Engineer: The target is a bAvd-like domain-containing protein: MENFHSKDLYSEIPIVRKMLDLYKLFYGYLALFPKKDKYALGSKCEMYIISTLELALAASSSSREEKLIFVKQASTKFDSLKVFLRLANELRILDNKKYLELQKHIQEIGRMLGGWQKTLR

The starting nanobody is: QVQLVESGGGLVRTGGSLRLSCAASGSSFGYRFIKWYRQAPGLQREWIATIFRSGDKIYASSVEGRFTGSRENEETVYLYLNNLEPEDTAVYYCEVLDILTLENYWGQGTQVTVSS

The predicted pose of the binder on its target:
């Protein structure tokens, strides 16, 4: 039928929008990481943000049963992100102000992932 | 404008294997990930695999263990179909999604027919 660009409903999914907001915020902070940490701890954090976003996008178009699998996997990746962001703060790579700003997004997304998982069980 | 071309379909016997490919015309798969779907005649489109830009892969339970996806280069993603069964007969489609812009693109499909 169509082999072209199409607007999909992905942009209307609240958690996708929140994950993009988190990514953009973190991307700005990542530019300020020391070079050593940017390509180690920083890269890990970025990968977990992207992986969580990808899993949420995959869940949005999946069957109900498979949607739960993706949401659980997204939650696992997101928990890893929390750990590495905490570590970045403890190592003074992210100052407390930046860390707390990220935590606002983290807590909101965590509630969304938790709620999504509940509705699928 | 990005166009996707699926290829590699064909007629195979039960137990056979095929390699499908999804190639983007003139662009790379940087911030994009690939979803594979299939549609048998008269049925709804079924998601079967996602290949993330990270290299991670997730499969629908109906194909897990038999199908394997990979990102082989910046322009091409493969889906290896093994131990094919007649129930796998369908048109196979790829969808490429740019995760930063949320723009998506579909190919026109490639037919896979599995005979007994």
């Amino acid at each position: 039928m169509e082999n072209f660009h199409s607007k999909d409903l992905y942009s209307e999914i609240p958690i996708v929008r929140k994950m993009l907001d988190l990514y953009k915020l973190f991307y700005g902070y990542l530019a300020l990481f020391p070079k050593k940490d940017k390509y180690a701890l920083g890269s890990k954090c970025e990968m977990y943000i992207i992986s969580t976003l990808e899993l949420a996008l995959a869940a949005s178009s999946s069957s109900r049963e498979e949607k739960l699998i993706f949401v659980k996997q997204a939650s696992t990746k997101f928990d890893s992100l929390k750990v590495f962001l905490r570590l970045a703060n403890e190592l003074r790579i992210l100052d407390n102000k930046k860390y707390l700003e990220l935590q606002k997004h983290i807590q909101e997304i965590g509630r969304m992932l938790g709620g999504w998982q509940k509705t699928l069980r | 404008q990005v166009q996707l071309v699926e290829s590699g379909g064909g007629l195979v016997r039960t137990g056979g294997s095929l390699r499908l490919s999804c190639a983007a015309s003139g662009s790379s798969f940087g911030y994009r990930f690939i979803k594979w779907y299939r549609q048998a005649p008269g049925l709804q489109r079924e998601w079967i695999a996602t290949i993330f830009r990270s290299g991670d892969k997730i499969y629908a339970s109906s194909v897990e263990g038999r199908f394997t996806g990979s990102r082989e280069n910046e322009e091409t993603v493969y889906l290896y179909l093994n131990n094919l069964e007649p129930e796998d007969t369908a048109v196979y489609y790829c969808e490429v999604l740019d995760i930063l812009t949320l723009e998506n693109y579909w190919g026109q499909g490639t037919q896979v027919t599995v005979s007994s």

Analyst: Every verdict on binding comes from a predicted interface, so structures and outcomes alike are computed, not measured.

Engineer: Numbering each chain sequentially, the first step is I58->L in the binder's CDR2, where isoleucine rests against target F70. Is that a gain or a loss for binding?

Analyst: Neither; the prediction is a wash, so the starting design remains the baseline. Leucine still meets F70, although binder F52 loses target L55. A similarly sized hydrophobic side chain seems acceptable here.

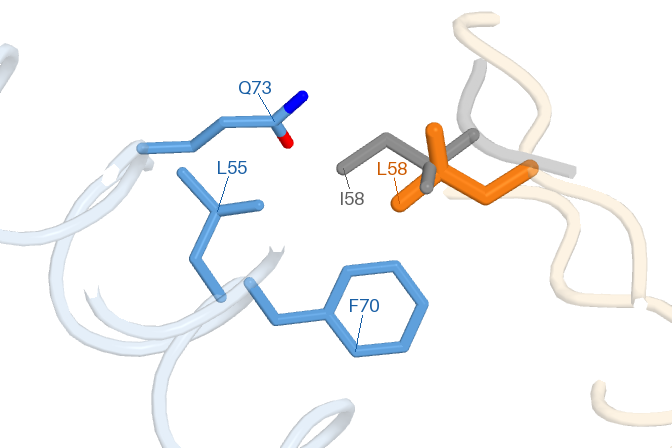
I58->L near target L55, F70 and Q73, with the old side chain gray, the new one orange and target residues blue. Dashes in these pictures mark polar contacts in a single prediction; the text follows the consensus of the predictions, so the two can differ.

Engineer: In CDR3, L97 touches target Y10 and L57, while N104 touches Y10 and forms a backbone-to-backbone hydrogen bond with target S6. Assess whether L97->F/N104->S damages binding.

Analyst: It doesn't; predicted binding is stable, and the baseline stays. F97 meets target Y10 and S61, while S104 only grazes target F4, H5 and Y10. Binder K35 and E95 lose their hydrogen bonds to Y10, but F52 gains target F70, so gains and losses may cancel.

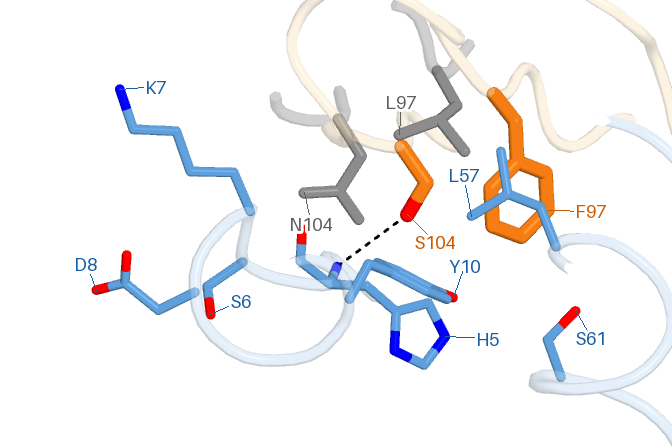
L97->F/N104->S with target residues including S6, Y10, L57 and S61.

Engineer: R53->Y/N104->S pairs that serine with a CDR2 change. R53 lies against target I50, and its backbone hydrogen-bonds to target E54. Does this cost us any binding?

Analyst: No, it gains predicted binding and becomes the baseline. Y53 contacts target M47 and keeps the E54 bond, while S104 keeps the S6 bond but leaves Y10. An aromatic ring may suit the nonpolar methionine, though neither change can take the credit alone.

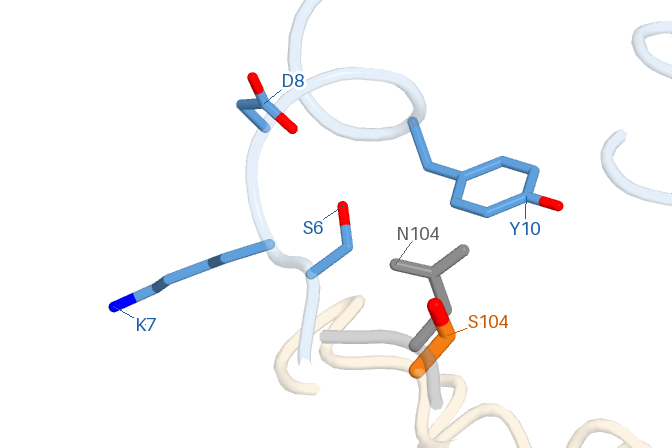
N104->S beside target S6, K7, D8 and Y10.

Engineer: L100 in CDR3 leans on target Y23. Pick the word for binding after L100->F: stronger or weaker?

Analyst: Stronger, as modelled, and the change is carried forward. F100 touches the same Y23, so the contacts alone don't explain it. A broader ring may simply fit the tyrosine better.

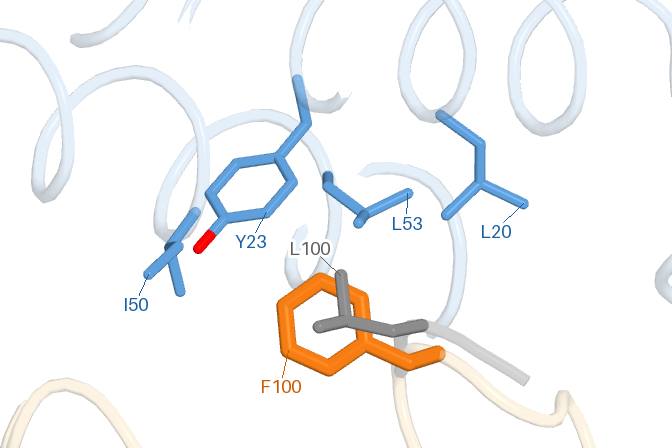
L100->F among target L20, Y23, I50 and L53.

Engineer: Further along CDR3, Y105 sits against target H5. Is Y105->I a gain or a loss?

Analyst: A predicted loss, so tyrosine stays. Isoleucine reaches target N3 as well as H5, and binder F100 picks up target I50. Those additions apparently don't replace what a flat ring offers the histidine.

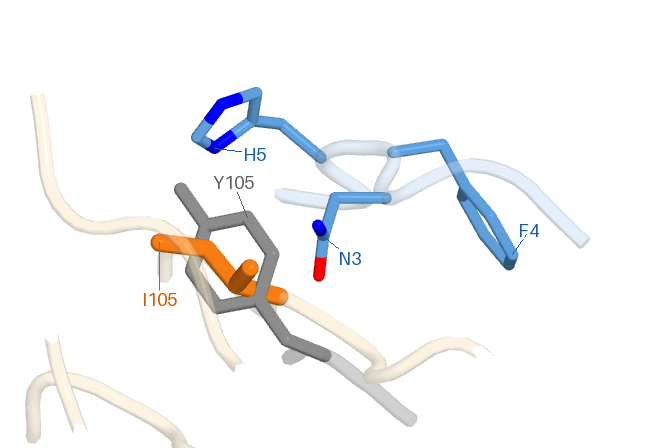
Y105->I next to target N3, F4 and H5.

Engineer: Binder S54, in CDR2, hydrogen-bonds to target E54 through both backbone and side chain. Assess whether S54->N damages binding.

Analyst: It does; predicted binding suffers badly, and the baseline keeps serine. Asparagine bonds to target S51 instead, giving up both links to E54. A short hydroxyl and its neighbouring backbone probably grip the carboxylate in a way the longer amide cannot.

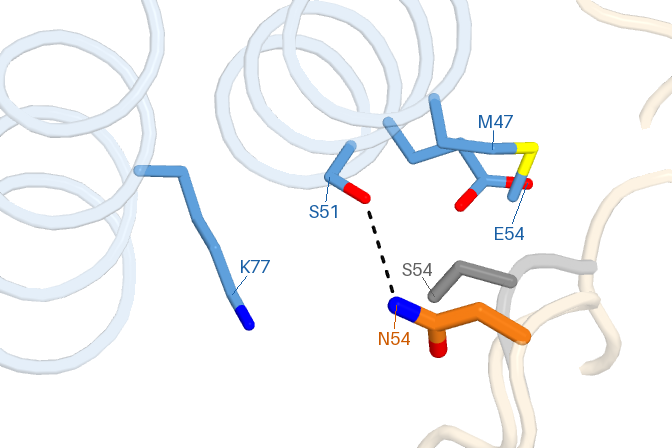
S54->N with target M47, S51, E54 and K77.

Engineer: Back in CDR3, S104 pairs its backbone with that of target S6. Does S104->Q cost us anything?

Analyst: No cost; computed binding holds, and the baseline is unchanged. Glutamine trades that bond for packing against target H5 and Y10. This position seems to have more than one workable way to meet the target.

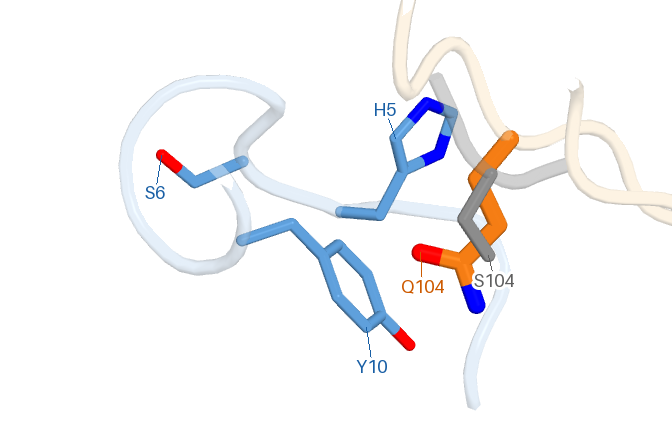
S104->Q near target H5, S6 and Y10.

Engineer: In this baseline, CDR2's I58 touches target Q73 as well as F70. Is binding stronger or weaker with I58->V?

Analyst: Weaker in the prediction, so isoleucine remains. Valine keeps F70 but no longer reaches Q73. Since leucine is tolerated with only the F70 contact, the likelier problem is valine's smaller hydrophobic bulk.

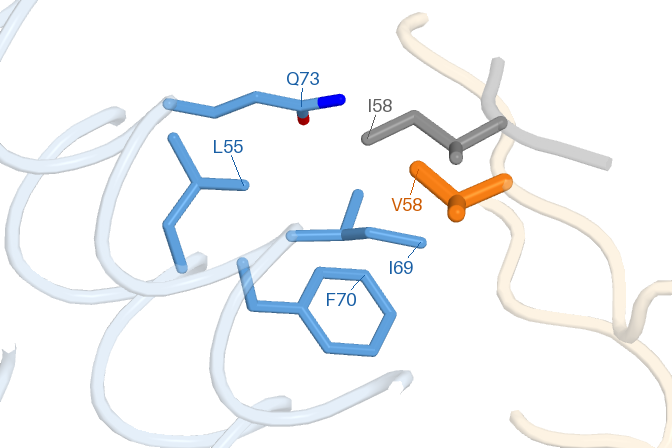
I58->V beside target L55, I69, F70 and Q73.

Engineer: In CDR3, I99 contacts target E54 and L57, and L102 contacts target Y10, S11, V16 and L57. Is I99->Y/L102->H a gain or a loss, in your view?

Analyst: A loss, as predicted binding goes, and both are dropped. The binder shifts, leaving Y99 on L57 and H102 on target L9. Binder L97 loses its packing, K35 loses its bond to target S61, and binder D56 approaches the like-charged target E54. Either the added bulk or the added polarity could be unsettling this largely nonpolar patch.

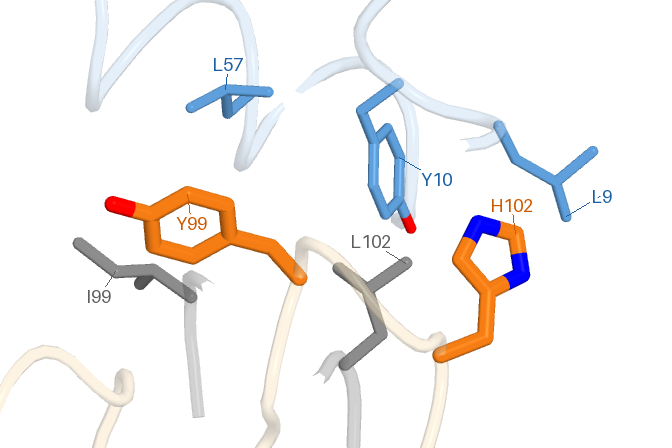
I99->Y/L102->H with target L9, Y10 and L57, the old binder laid onto the new pose.

Engineer: The next step is L97->F alone, where the CDR3 leucine lies on target Y10 and L57. Assess whether it damages binding.

Analyst: It doesn't; modelled binding improves, and F97 joins the baseline. The ring meets target Y10 and S61, while binder K35 gains target A58 and I99 leaves L57. Aromatic packing on Y10 may help. The same change with N104->S is neutral in the starting design, so its value seems to depend on its surroundings.

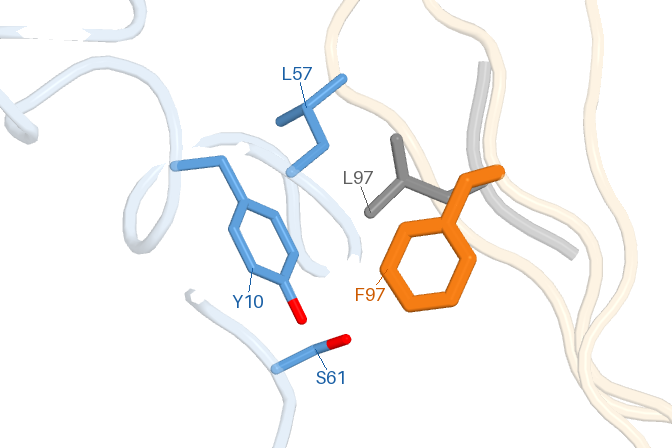
L97->F among target Y10, L57 and S61.

Engineer: CDR2's Y53 now covers target M47 and I50, with its backbone bonded to target E54. Does Y53->F cost us anything?

Analyst: Yes, predicted binding falls, so tyrosine is retained. Phenylalanine keeps I50 and the backbone bond but loses M47. The hydroxyl has no evident hydrogen bond to the target, so it may serve to extend or position the ring.

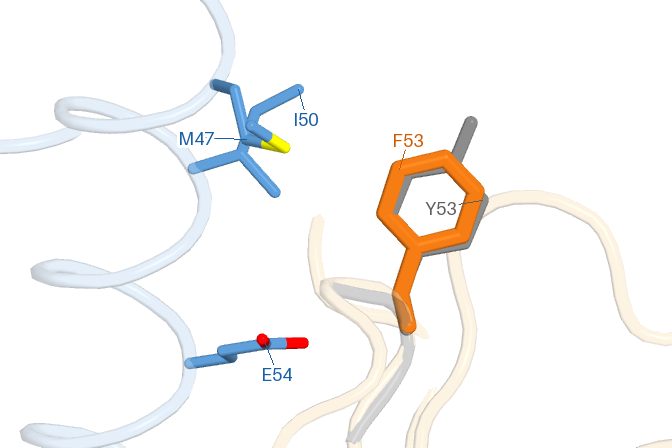
Y53->F near target M47, I50 and E54.

Engineer: F100 in CDR3 now touches target Y23 and I50. For the reversal, F100->L, is binding stronger or weaker?

Analyst: Weaker, by the prediction, and F100 stays. Leucine holds Y23 but loses I50. Both directions of this swap favor phenylalanine, plausibly because it covers more of this helical surface.

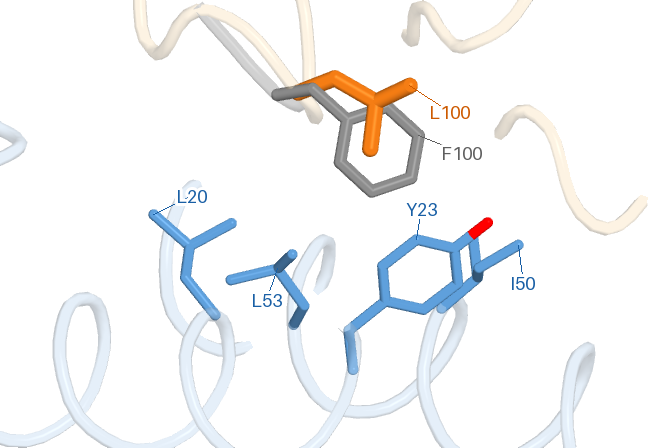
F100->L with target L20, Y23, I50 and L53.

Engineer: S54->R/E103->Y replaces the CDR2 serine bonded to target E54 and a CDR3 glutamate lying against target H5 and K7. Gain or loss?

Analyst: A large predicted loss, and neither is kept. R54 touches target M47 with no bond to E54, Y103 moves to target D8, and binder Y53 loses M47 and I50. The changes can't be separated, but losing the E54 bonds echoes the asparagine result.

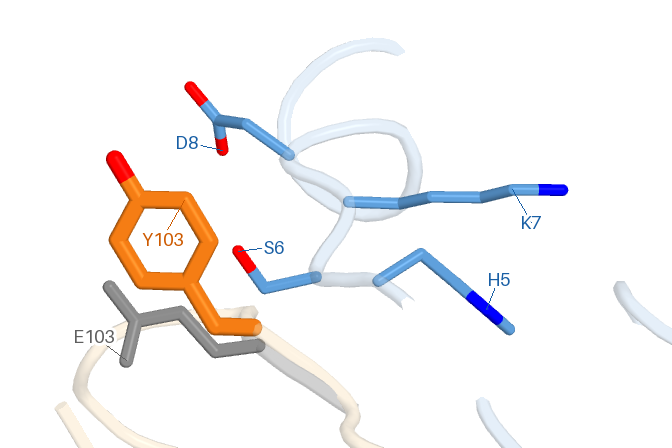
E103->Y beside target H5, S6, K7 and D8.

Engineer: D98 in CDR3 has no lasting contact with the target. Assess whether D98->L damages binding.

Analyst: It doesn't; binding is predicted to improve, making this the baseline. Leucine has no consistent partner either, but binder F100 gains target L20 and L53, while Y53 lets go of target I50. The effect is probably indirect, through how the loop presents F100.

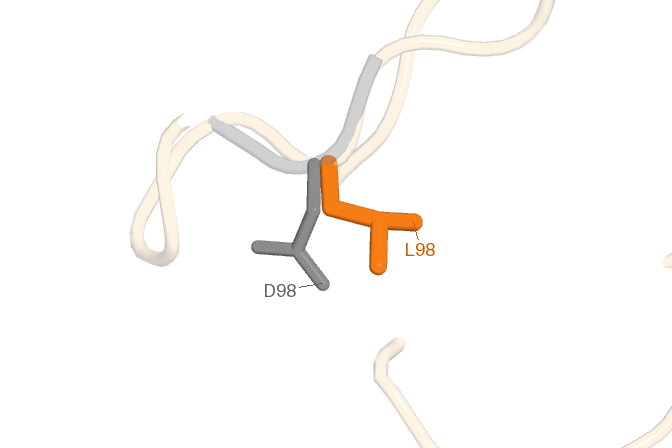
D98->L, with no target residue close enough to be drawn.

Engineer: F29 in CDR1 makes no regular target contact, and D56 in CDR2 forms a salt bridge with target K77. Does F29->N/D56->E cost us any binding?

Analyst: No cost; expected binding holds, and the baseline stands. N29 stays out of the interface, while E56 keeps the bridge and adds a hydrogen bond to target Q73. Binder Y53 also regains target I50. Keeping the negative charge may matter more than the side chain's length.

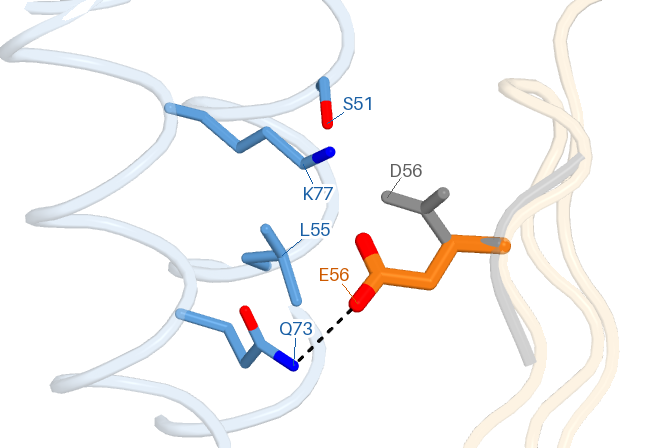
D56->E near target S51, L55, Q73 and K77.

Engineer: F29->S/L102->A alters that same CDR1 residue and the CDR3 leucine, which now touches target Y10, V16, L20 and L57. Stronger or weaker?

Analyst: Stronger, as computed, and both enter the baseline. S29 still has no stable partner, and A102 touches only target Y10 and S11. Binder Y53 regains target I50, while F100 loses target L20. The contacts don't readily explain the gain: a smaller residue might let CDR3 settle, but either change could be responsible.

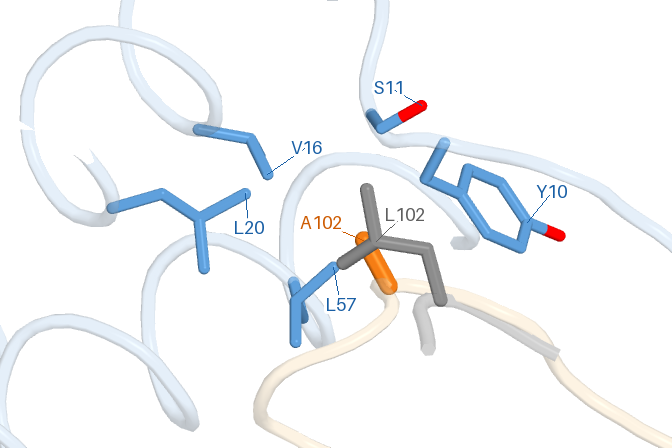
L102->A among target Y10, S11, V16, L20 and L57.

Engineer: K35 in CDR1 hydrogen-bonds to target S61, S62 and the backbone of A58, and lies against A58 and F70. Is K35->W a gain or a loss?

Analyst: A severe predicted loss, so lysine stays. The binder can no longer be placed reliably on the target, which leaves no new contacts to describe. A bulky indole probably cannot fit where the slender lysine does, or replace the hydrogen bonds from its tip.

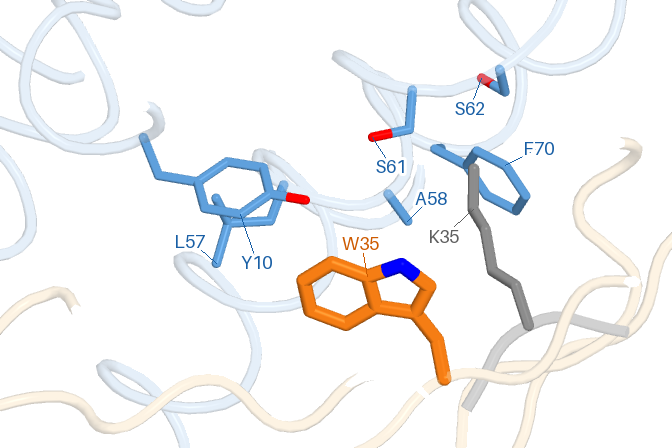
K35->W with target Y10, L57, A58, S61, S62 and F70.

Engineer: Which design comes out best overall?

Analyst: The one carrying F29->S/R53->Y/L97->F/D98->L/L100->F/L102->A/N104->S. It has a confidently modelled interface and far better predicted binding than the start: QVQLVESGGGLVRTGGSLRLSCAASGSSSGYRFIKWYRQAPGLQREWIATIFYSGDKIYASSVEGRFTGSRENEETVYLYLNNLEPEDTAVYYCEVFLIFTAESYWGQGTQVTVSS

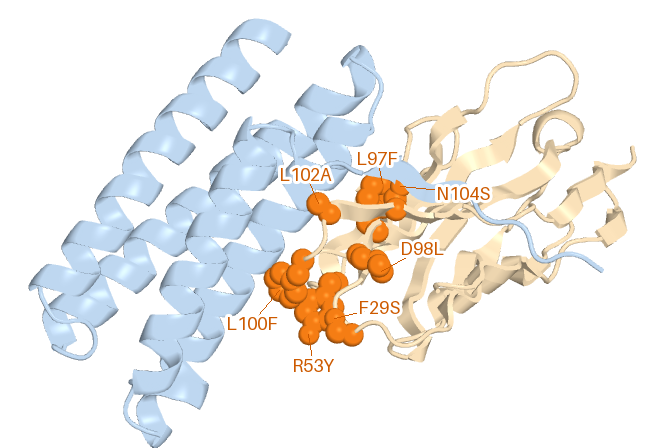
The final complex, with the target pale blue, the binder pale orange and side chains that differ from the start as orange spheres.

Engineer: What does this target want from a binder?

Analyst: The predictions favor precise polar anchors surrounded by hydrophobic packing. The anchors are binder K35, bonded to target A58, S61 and S62, and binder S54, bonded to target E54. Every large predicted loss involves replacing one of them. An acidic residue at binder position 56 pairs with target K77.

Around those, they favor aromatic rings on the binder: Y53 on target M47 and I50, F97 on target Y10 and S61, F100 on target Y23, I50 and L53, and Y105 on target H5. Binder position 58 does best with isoleucine or leucine against target F70. Binder F33, W47 and F52 also pack against the helices, though no step tests them. Leucine is preferred to aspartate at 98 despite lacking direct contact, and 104 tolerates different polar residues.

The predictions argue against enlarging the anchors, shrinking 58 to valine, removing the hydroxyl at 53, swapping the rings at 100 or 105 for aliphatic chains, or combining tyrosine at 99 with histidine at 102. They also give no reason to chase contacts for their own sake, since the best design has a small alanine at 102 that touches less of the target than the leucine it replaces.